# Side-chain swaps in a nanobody against a Sphingomonas DUF3168 protein

The site examined on this DUF3168 domain-containing protein from Sphingomonas posed a problem of mixed chemistry. Its strands and loops placed leucines, valines and prolines close to aspartate, glutamates and arginines. A binder covering such a surface had to shield nonpolar groups from water without leaving the neighbouring charges buried and unpaired.

Target sequence: MTPQDAIAGAVRAALAGRATLAAQVNGVFDAPPVRAARPYLLVDEPVLTDWSTKDQDGREVRIAVLVQDSGPTRGRVRGLAADVEAAVGAMSPALAGGWRIVSRVLLRNRVVAEDEMRLSAVVEFRVRMLRTAA

Starting nanobody (VHH) sequence: QVQLVESGGGVVQPGRSLRLSCAASGFTSIFFELGWYRQAPGKQRELVASIGYLIGTINYADSVKGRFTISRDNSKNTMYLQMNSLKPEDTAVYYCAKESTRAMSDETYWGQGTQVTVSS

The predicted pose of the binder on its target:
Amino acid sequence: MTPQDAIAGAVRAALAGRATLAAQVNGVFDAPPVRAARPYLLVDEPVLTDWSTKDQDGREVRIAVLVQDSGPTRGRVRGLAADVEAAVGAMSPALAGGWRIVSRVLLRNRVVAEDEMRLSAVVEFRVRMLRTAA
Amino acid sequence: QVQLVESGGGVVQPGRSLRLSCAASGFTSIFFELGWYRQAPGKQRELVASIGYLIGTINYADSVKGRFTISRDNSKNTMYLQMNSLKPEDTAVYYCAKESTRAMSDETYWGQGTQVTVSS
């Protein structure tokens, strides 16, 4: 199990398992869907850098989730962005492959309007995770 | 690896139109902007127009507003710049660029450039 698979799987599971998101979004995708009605979520490929200690494998991970929504008002996209933030912020620290989250920090939560009818939000976290060498 | 290939440049008379294309390839994040920059002889490279990939926010330099239109076709991974009502001051090498919009990122990729010359 790669560290990429461990963190990507956890993020998708956290989003899919949050009832308020599941009730409102038409899917959680890892690549732009060919056809999907808004609102939907896109999980970008995680960016990992080495954060190892002498005795533990470590990764610093930057996670980004895009909320693709529609207008005319910002209430729904704000609520969806807040739910994404909450879901990632509350996901289990015990990950697949023996990885464990030891810190997570919100980097950004922002709403962006393409026009009056196309609204998006970007939610980004920095996660630090370790795995004890057996 | 990311590659950007511009095409569509040429020599045209003032008042005419050109359409530039930028074909993008390679694995990238979904959080980026595509842009057209230009550099005239003896001048610094300047932004002409930009468009976000999935968010789609569009920006134009004041000097080209109303004359140039940026667009893209995600099915072809291609960005376009429609340049109408061309003026001699639009003469420059035009570059396609891809910039990350992720937090704490500074990745930028450039094409080789395509020459646009507006003269009688």

All structures and outcomes here were computed rather than measured, so every effect on binding is a prediction. Residues were numbered sequentially along each chain, with no antibody scheme applied. A script chose the swaps, which fell in the nanobody's binding loops, CDR1 to CDR3. Each variant was made from and compared with the best design up to that point, called the parent.

## 1. I30V

The CDR1 swap I30V was predicted to improve binding. The starting nanobody could not be placed reliably on the target, whereas in the variant V30 rested against target P32 and D44 and made a backbone hydrogen bond to D44. Valine keeps the branching of isoleucine with one carbon fewer, which may have let the loop settle closer to the surface. This variant became the parent.

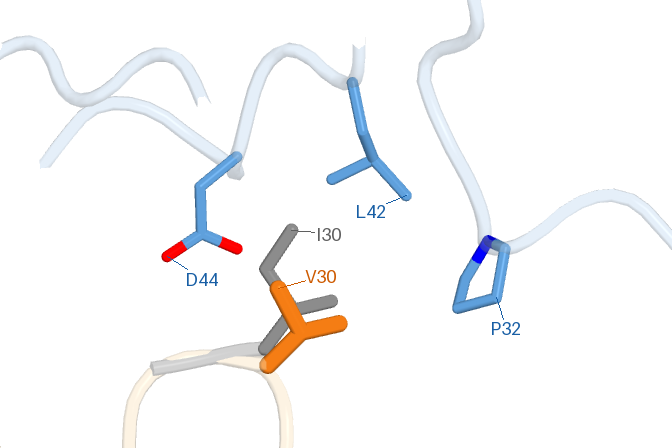
The I30V swap beside target P32, L42 and D44, with the old side chain in gray, the new one in orange and target residues in blue. In every panel, a dashed line is a polar contact in that particular model; the text follows the consensus of the predictions, so the two can differ.

## 2. I55H

With I55H in CDR2, predicted affinity was much lower. The parent's I55 lay against target V112, E114 and S120, but the variant had no dependable binding geometry. A flat, polar imidazole was probably a poor substitute for an aliphatic chain next to the target valine. I55 was kept.

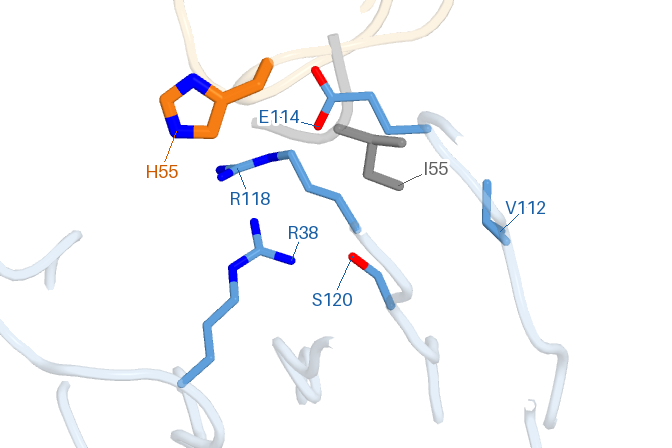
I55H overlaid on the parent's pose, near target V112, E114 and S120.

## 3. R102F

In CDR3, R102F was predicted to impair binding severely. R102 had formed salt bridges with target D44 and E124, hydrogen-bonded to the target backbone at E45 and R62, and touched A64. Phenylalanine offers neither charge nor side-chain hydrogen bonds, which plausibly explained why the modelled complex became uncertain. The arginine stayed.

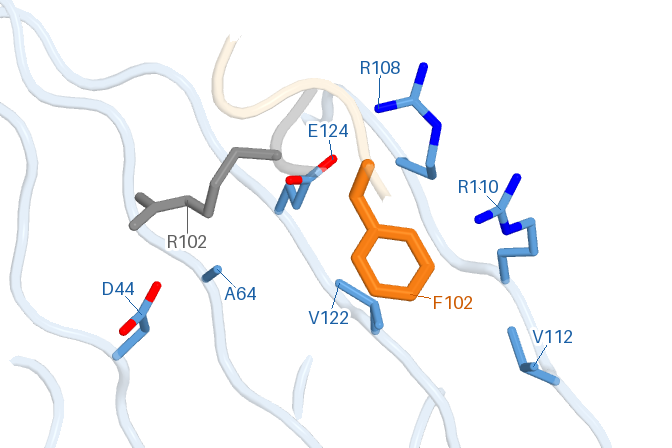
R102F among target residues including D44, A64 and E124.

## 4. V30I and R102D

Combining V30I in CDR1 with R102D in CDR3 gave lower predicted affinity. The variant lacked a reliable pose, leaving no support for the contacts of V30 with target P32 and D44 or for the salt bridges of R102. Aspartate would be expected to repel target D44 and E124, while V30I undid an earlier gain. Their separate contributions were unresolved, and neither was carried forward.

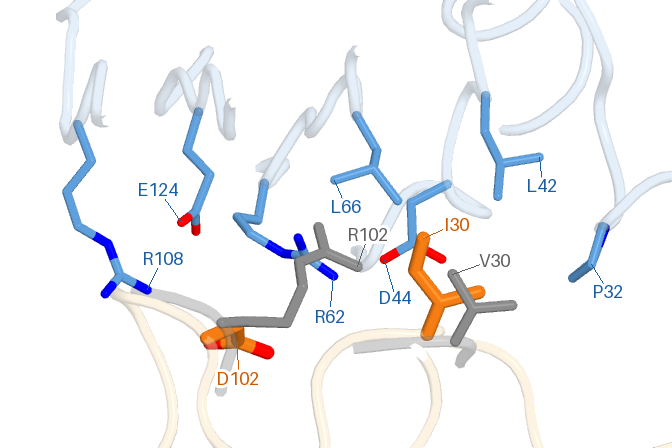
V30I and R102D, with target P32, D44, R62 and E124 among the residues drawn.

## 5. Y53V

Predicted affinity was far lower after the CDR2 swap Y53V. Y53 had only grazed target P32, yet the valine variant could not be positioned with confidence. So light a contact did not explain the loss, although the aromatic ring may have helped shape the nanobody's own loops. Y53 was retained.

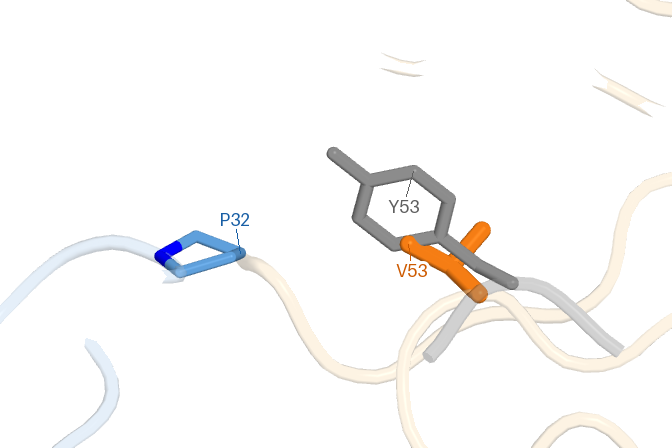
Y53V next to target P32.

## 6. M104I

M104I, in CDR3, was predicted to impair binding greatly. M104 had made a backbone hydrogen bond to target R62 and leaned on target L107, and no well-defined complex emerged with isoleucine. Both side chains are hydrophobic, but isoleucine branches next to the backbone and may have disturbed a geometry that flexible methionine allowed. The swap was dropped.

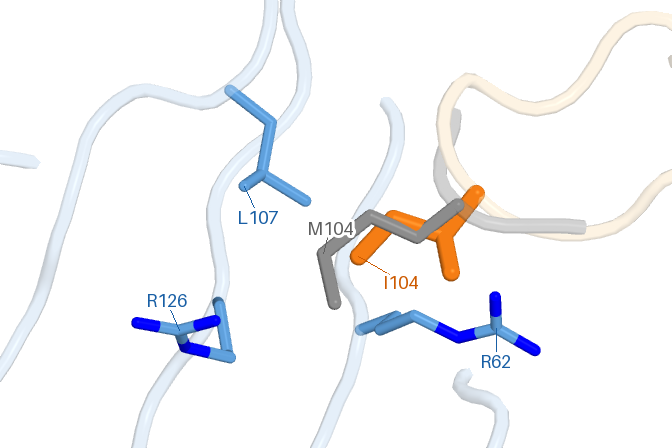
M104I beside target R62, L107 and R126.

## 7. G56K and S105D

The variant carrying G56K in CDR2 and S105D in CDR3 had higher predicted affinity. G56 had scarcely reached target E114, whereas K56 made a backbone hydrogen bond to it. D105, like the serine before it, only brushed target R62. Each swap put a charge near an opposite one on the target, so electrostatic attraction may have helped, although neither formed a salt bridge. The gain could not be assigned to either alone, and both entered the parent.

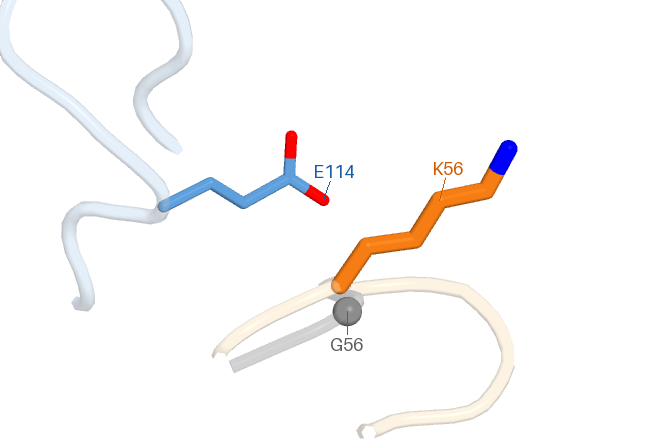
The G56K swap beside target E114.

## 8. L54F

The CDR2 swap L54F was predicted to impair binding. L54 had sat against target P32 and L66, and phenylalanine kept those contacts while also reaching L42 and Q68. Elsewhere, however, the salt bridge between binder R102 and target E124 was lost. The larger ring may have shifted the nanobody, gaining local packing at the expense of a more valuable charge pair. L54 remained.

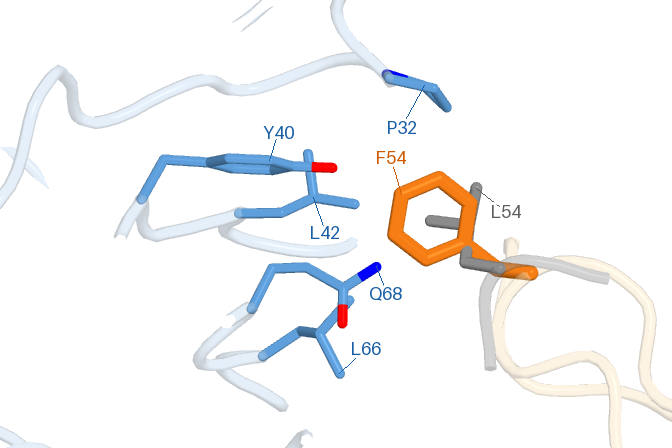
L54F with target P32, Y40, L42, L66 and Q68.

## 9. I55F

For I55F in CDR2, predicted affinity was much lower. In this parent I55 nestled against target L66, V112 and S120, while the variant had no trustworthy placement. Taken with I55H, this suggested that the patch accommodated a compact aliphatic chain better than a ring, whether polar or nonpolar. The parent was unchanged.

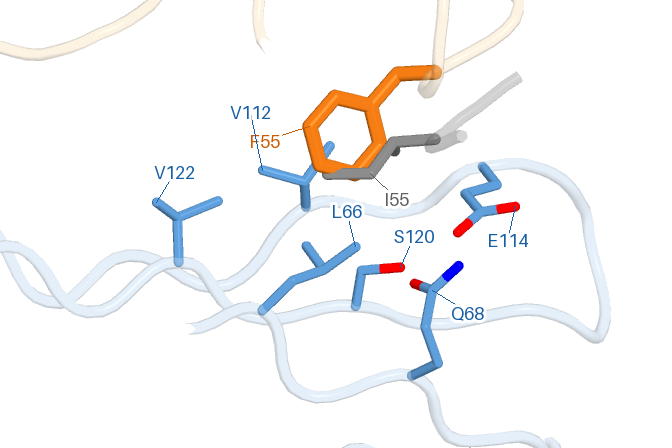
I55F among target residues including L66, V112 and S120.

## 10. S29Y and F31A

Together, the CDR1 swaps S29Y and F31A were predicted to impair binding sharply. S29 had hydrogen-bonded to target D44, and F31 had covered target D44, A64, L66 and V122. The variant's pose was uncertain. Tyrosine may have been too bulky to replace the serine, and alanine would leave much of the nonpolar patch uncovered, but the two effects could not be separated. Both swaps were discarded.

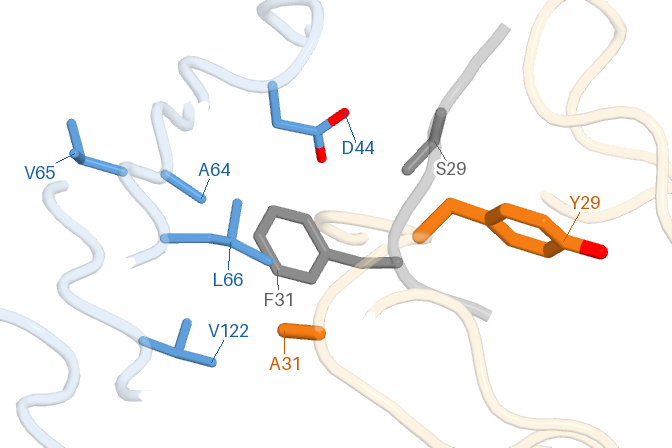
S29Y and F31A near target D44, A64, L66 and V122.

## 11. L54D

Introducing L54D into CDR2 left predicted affinity far lower. Leucine had contacted target P32 and L66, and with aspartate no reliable complex was obtained. Pressing a carboxylate against those nonpolar residues would strip away its water without supplying a partner, a likely source of the penalty. Leucine was again kept.

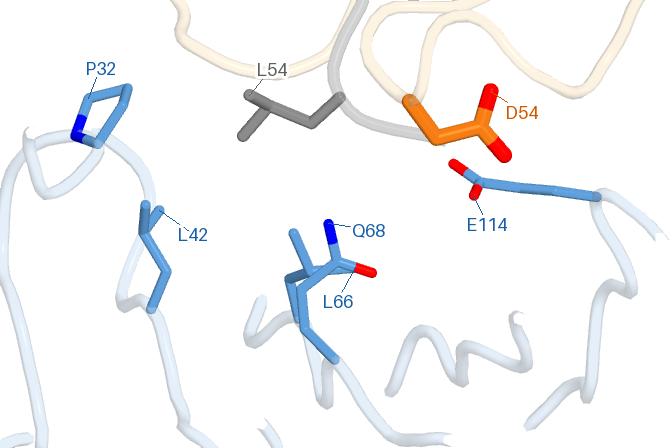
L54D superimposed on the parent's pose, near target P32, L42, L66 and Q68.

## 12. T28L

T28L in CDR1 was predicted to impair binding strongly. T28 had made only glancing contact with target D44 and E45, but the variant could not be placed with any certainty. The contacts gave no clear explanation, though a small polar residue may have suited this acidic edge better than a larger hydrophobic one. T28 stayed in the parent.

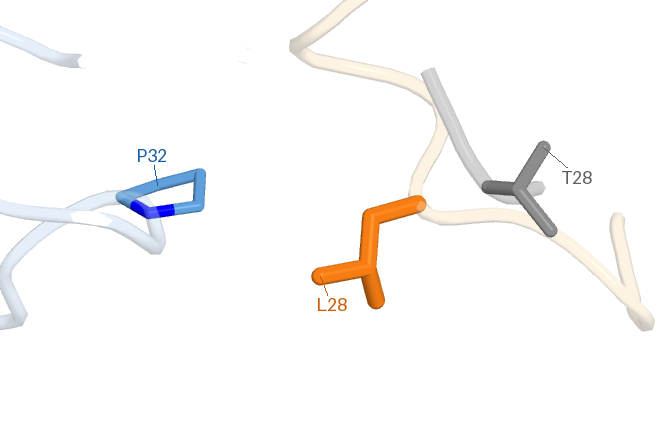
T28L laid onto the parent's pose, with target P32.

## 13. A103P and M104Y

Predicted affinity was much lower with the adjacent CDR3 swaps A103P and M104Y. A103 had made backbone hydrogen bonds to target R62 and E124 and lain against L107 and R108, while binder M104 also engaged target R62 and L107. The variant had no well-supported pose. Proline lacks an amide hydrogen and restricts the backbone, and tyrosine adds rigid bulk, so either could have disrupted this stretch. Neither was adopted.

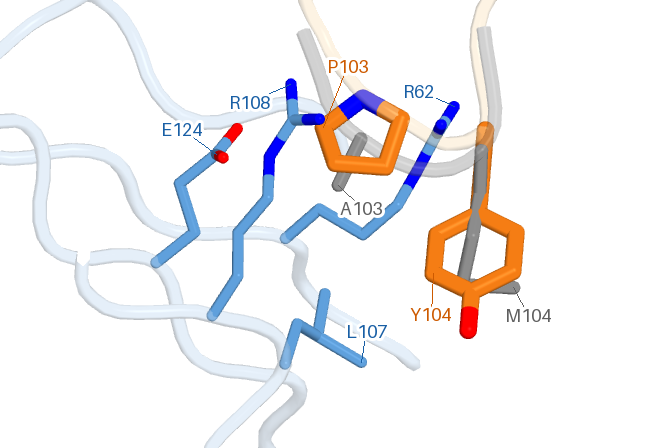
A103P and M104Y overlaid on the parent's pose, with target R62, L107, R108 and E124.

## 14. S29D and T57S

Pairing S29D in CDR1 with T57S in CDR2 was predicted to impair binding severely. In the parent, S29 hydrogen-bonded to target D44 and T57 skimmed target V112, A113 and E114, but the variant's placement was unresolved. Repulsion between the new aspartate and target D44 was a plausible cause, although a cost from losing the threonine methyl group could not be excluded. The parent was retained.

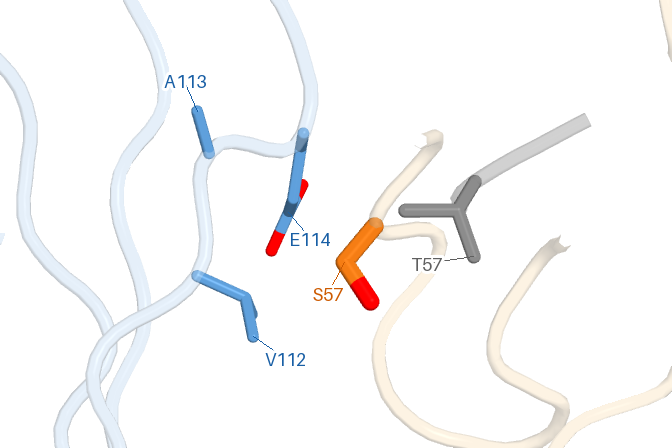
The T57S swap beside target V112, A113 and E114.

## 15. M104F

The CDR3 swap M104F gave lower predicted affinity. Like methionine, phenylalanine made a backbone hydrogen bond to target R62 and rested on target L107, so the contacts did not account for the difference. The penalty was milder than for M104I, consistent with a position that favoured a flexible chain and tolerated a ring better than branching near the backbone. M104 was kept.

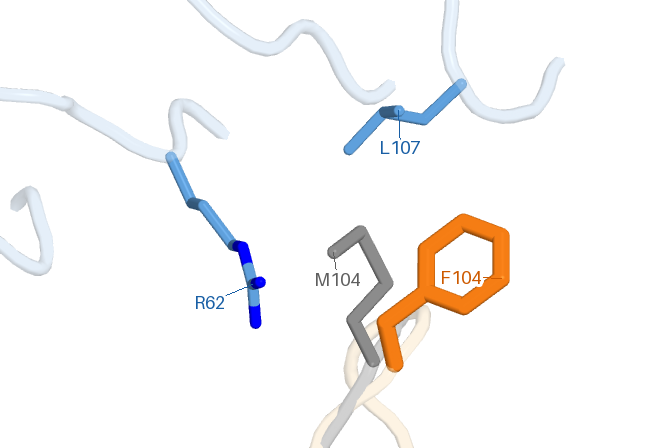
M104F with target R62 and L107.

## 16. F31K

In CDR1, F31K was predicted to impair binding greatly. F31 had lain across target D44, A64, L66 and V122, and the lysine variant yielded no dependable complex. Lysine might in principle have paired with target D44, but the rest of the patch was nonpolar and probably disfavoured a buried charge. The swap was not carried forward.

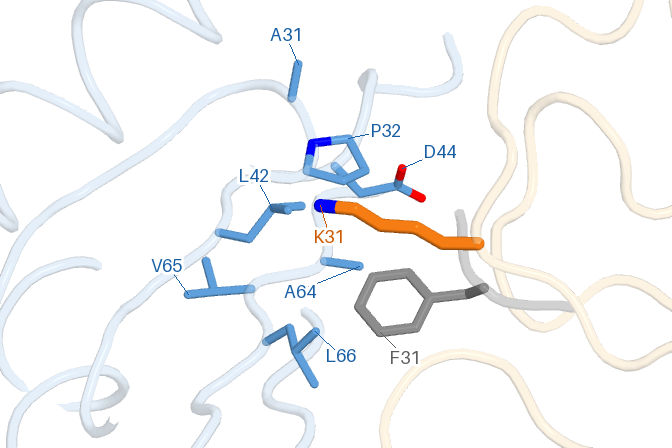
F31K placed on the parent's pose, near target residues including D44, A64 and L66.

## 17. D105Q

After D105Q in CDR3, predicted affinity was far lower. Aspartate had lightly touched target R62, and glutamine made similarly faint contact with R62 and V47. As with L54F, the salt bridge from binder R102 to target E124 disappeared. The negative charge of D105 may have helped position CDR3 near target R62, although the local contacts alone did not explain so large an effect. D105 remained.

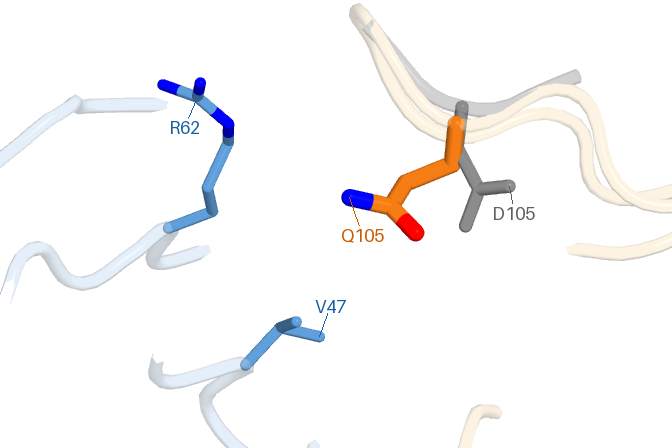
D105Q beside target V47 and R62.

## 18. F31L

The CDR1 swap F31L was predicted to improve binding greatly. Leucine preserved the contacts with target D44, L66 and V122 and gave up the one with A64, while binder T101 in CDR3 gained a backbone hydrogen bond to target R110. A smaller but still substantial hydrophobic side chain may have covered the patch while letting the neighbouring loop seat better. This swap was kept.

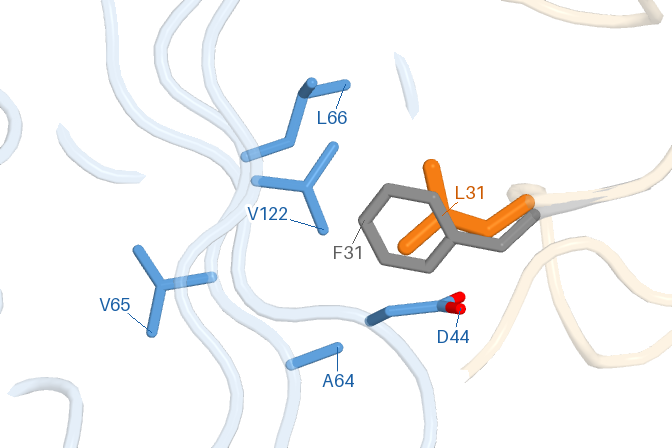
F31L with target D44, A64, V65, L66 and V122.

## The resulting design and the target's preferences

The best design overall was variant 18, which carried I30V, F31L, G56K and S105D. Its predicted affinity was far higher than that of the starting nanobody, and its interface was modelled with confidence.

Final sequence: QVQLVESGGGVVQPGRSLRLSCAASGFTSVLFELGWYRQAPGKQRELVASIGYLIKTINYADSVKGRFTISRDNSKNTMYLQMNSLKPEDTAVYYCAKESTRAMDDETYWGQGTQVTVSS

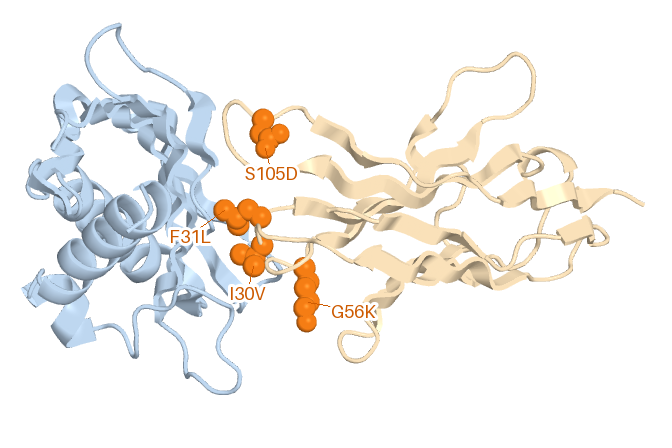
The whole final complex, with the target in pale blue, the nanobody in pale orange and the side chains that differ from the start as orange spheres.

For the charged part of the site, the predictions favoured an arginine at binder position 102, bridging target D44 and E124 and hydrogen-bonding to the target backbone. Around it, binder T101, A103 and M104 made backbone hydrogen bonds that together reached target R62, R108, R110 and E124, with methionine the preferred side chain against L107. Binder K56 and D105 were favoured as a pair near opposite target charges, and aspartate was much preferred to glutamine at 105.

For the nonpolar part, formed by target P32, L66, V112 and V122, the predictions favoured moderately sized aliphatic residues on the binder: valine at 30, leucine at 31 and 54, and isoleucine at 55. Small hydroxyl-bearing residues at binder positions 28 and 29 lined the acidic edge at target D44 and E45.

The predictions argued against rings at binder positions 31, 54, 55, 102 and 104, branching next to the backbone at 104, and charges facing the nonpolar patch from 31 or 54. They also cautioned against treating lightly contacting binder residues such as Y53 and D105 as free to change. Overall, they favoured side chains that fitted while preserving the polar network of CDR3 over those that simply touched more of the target.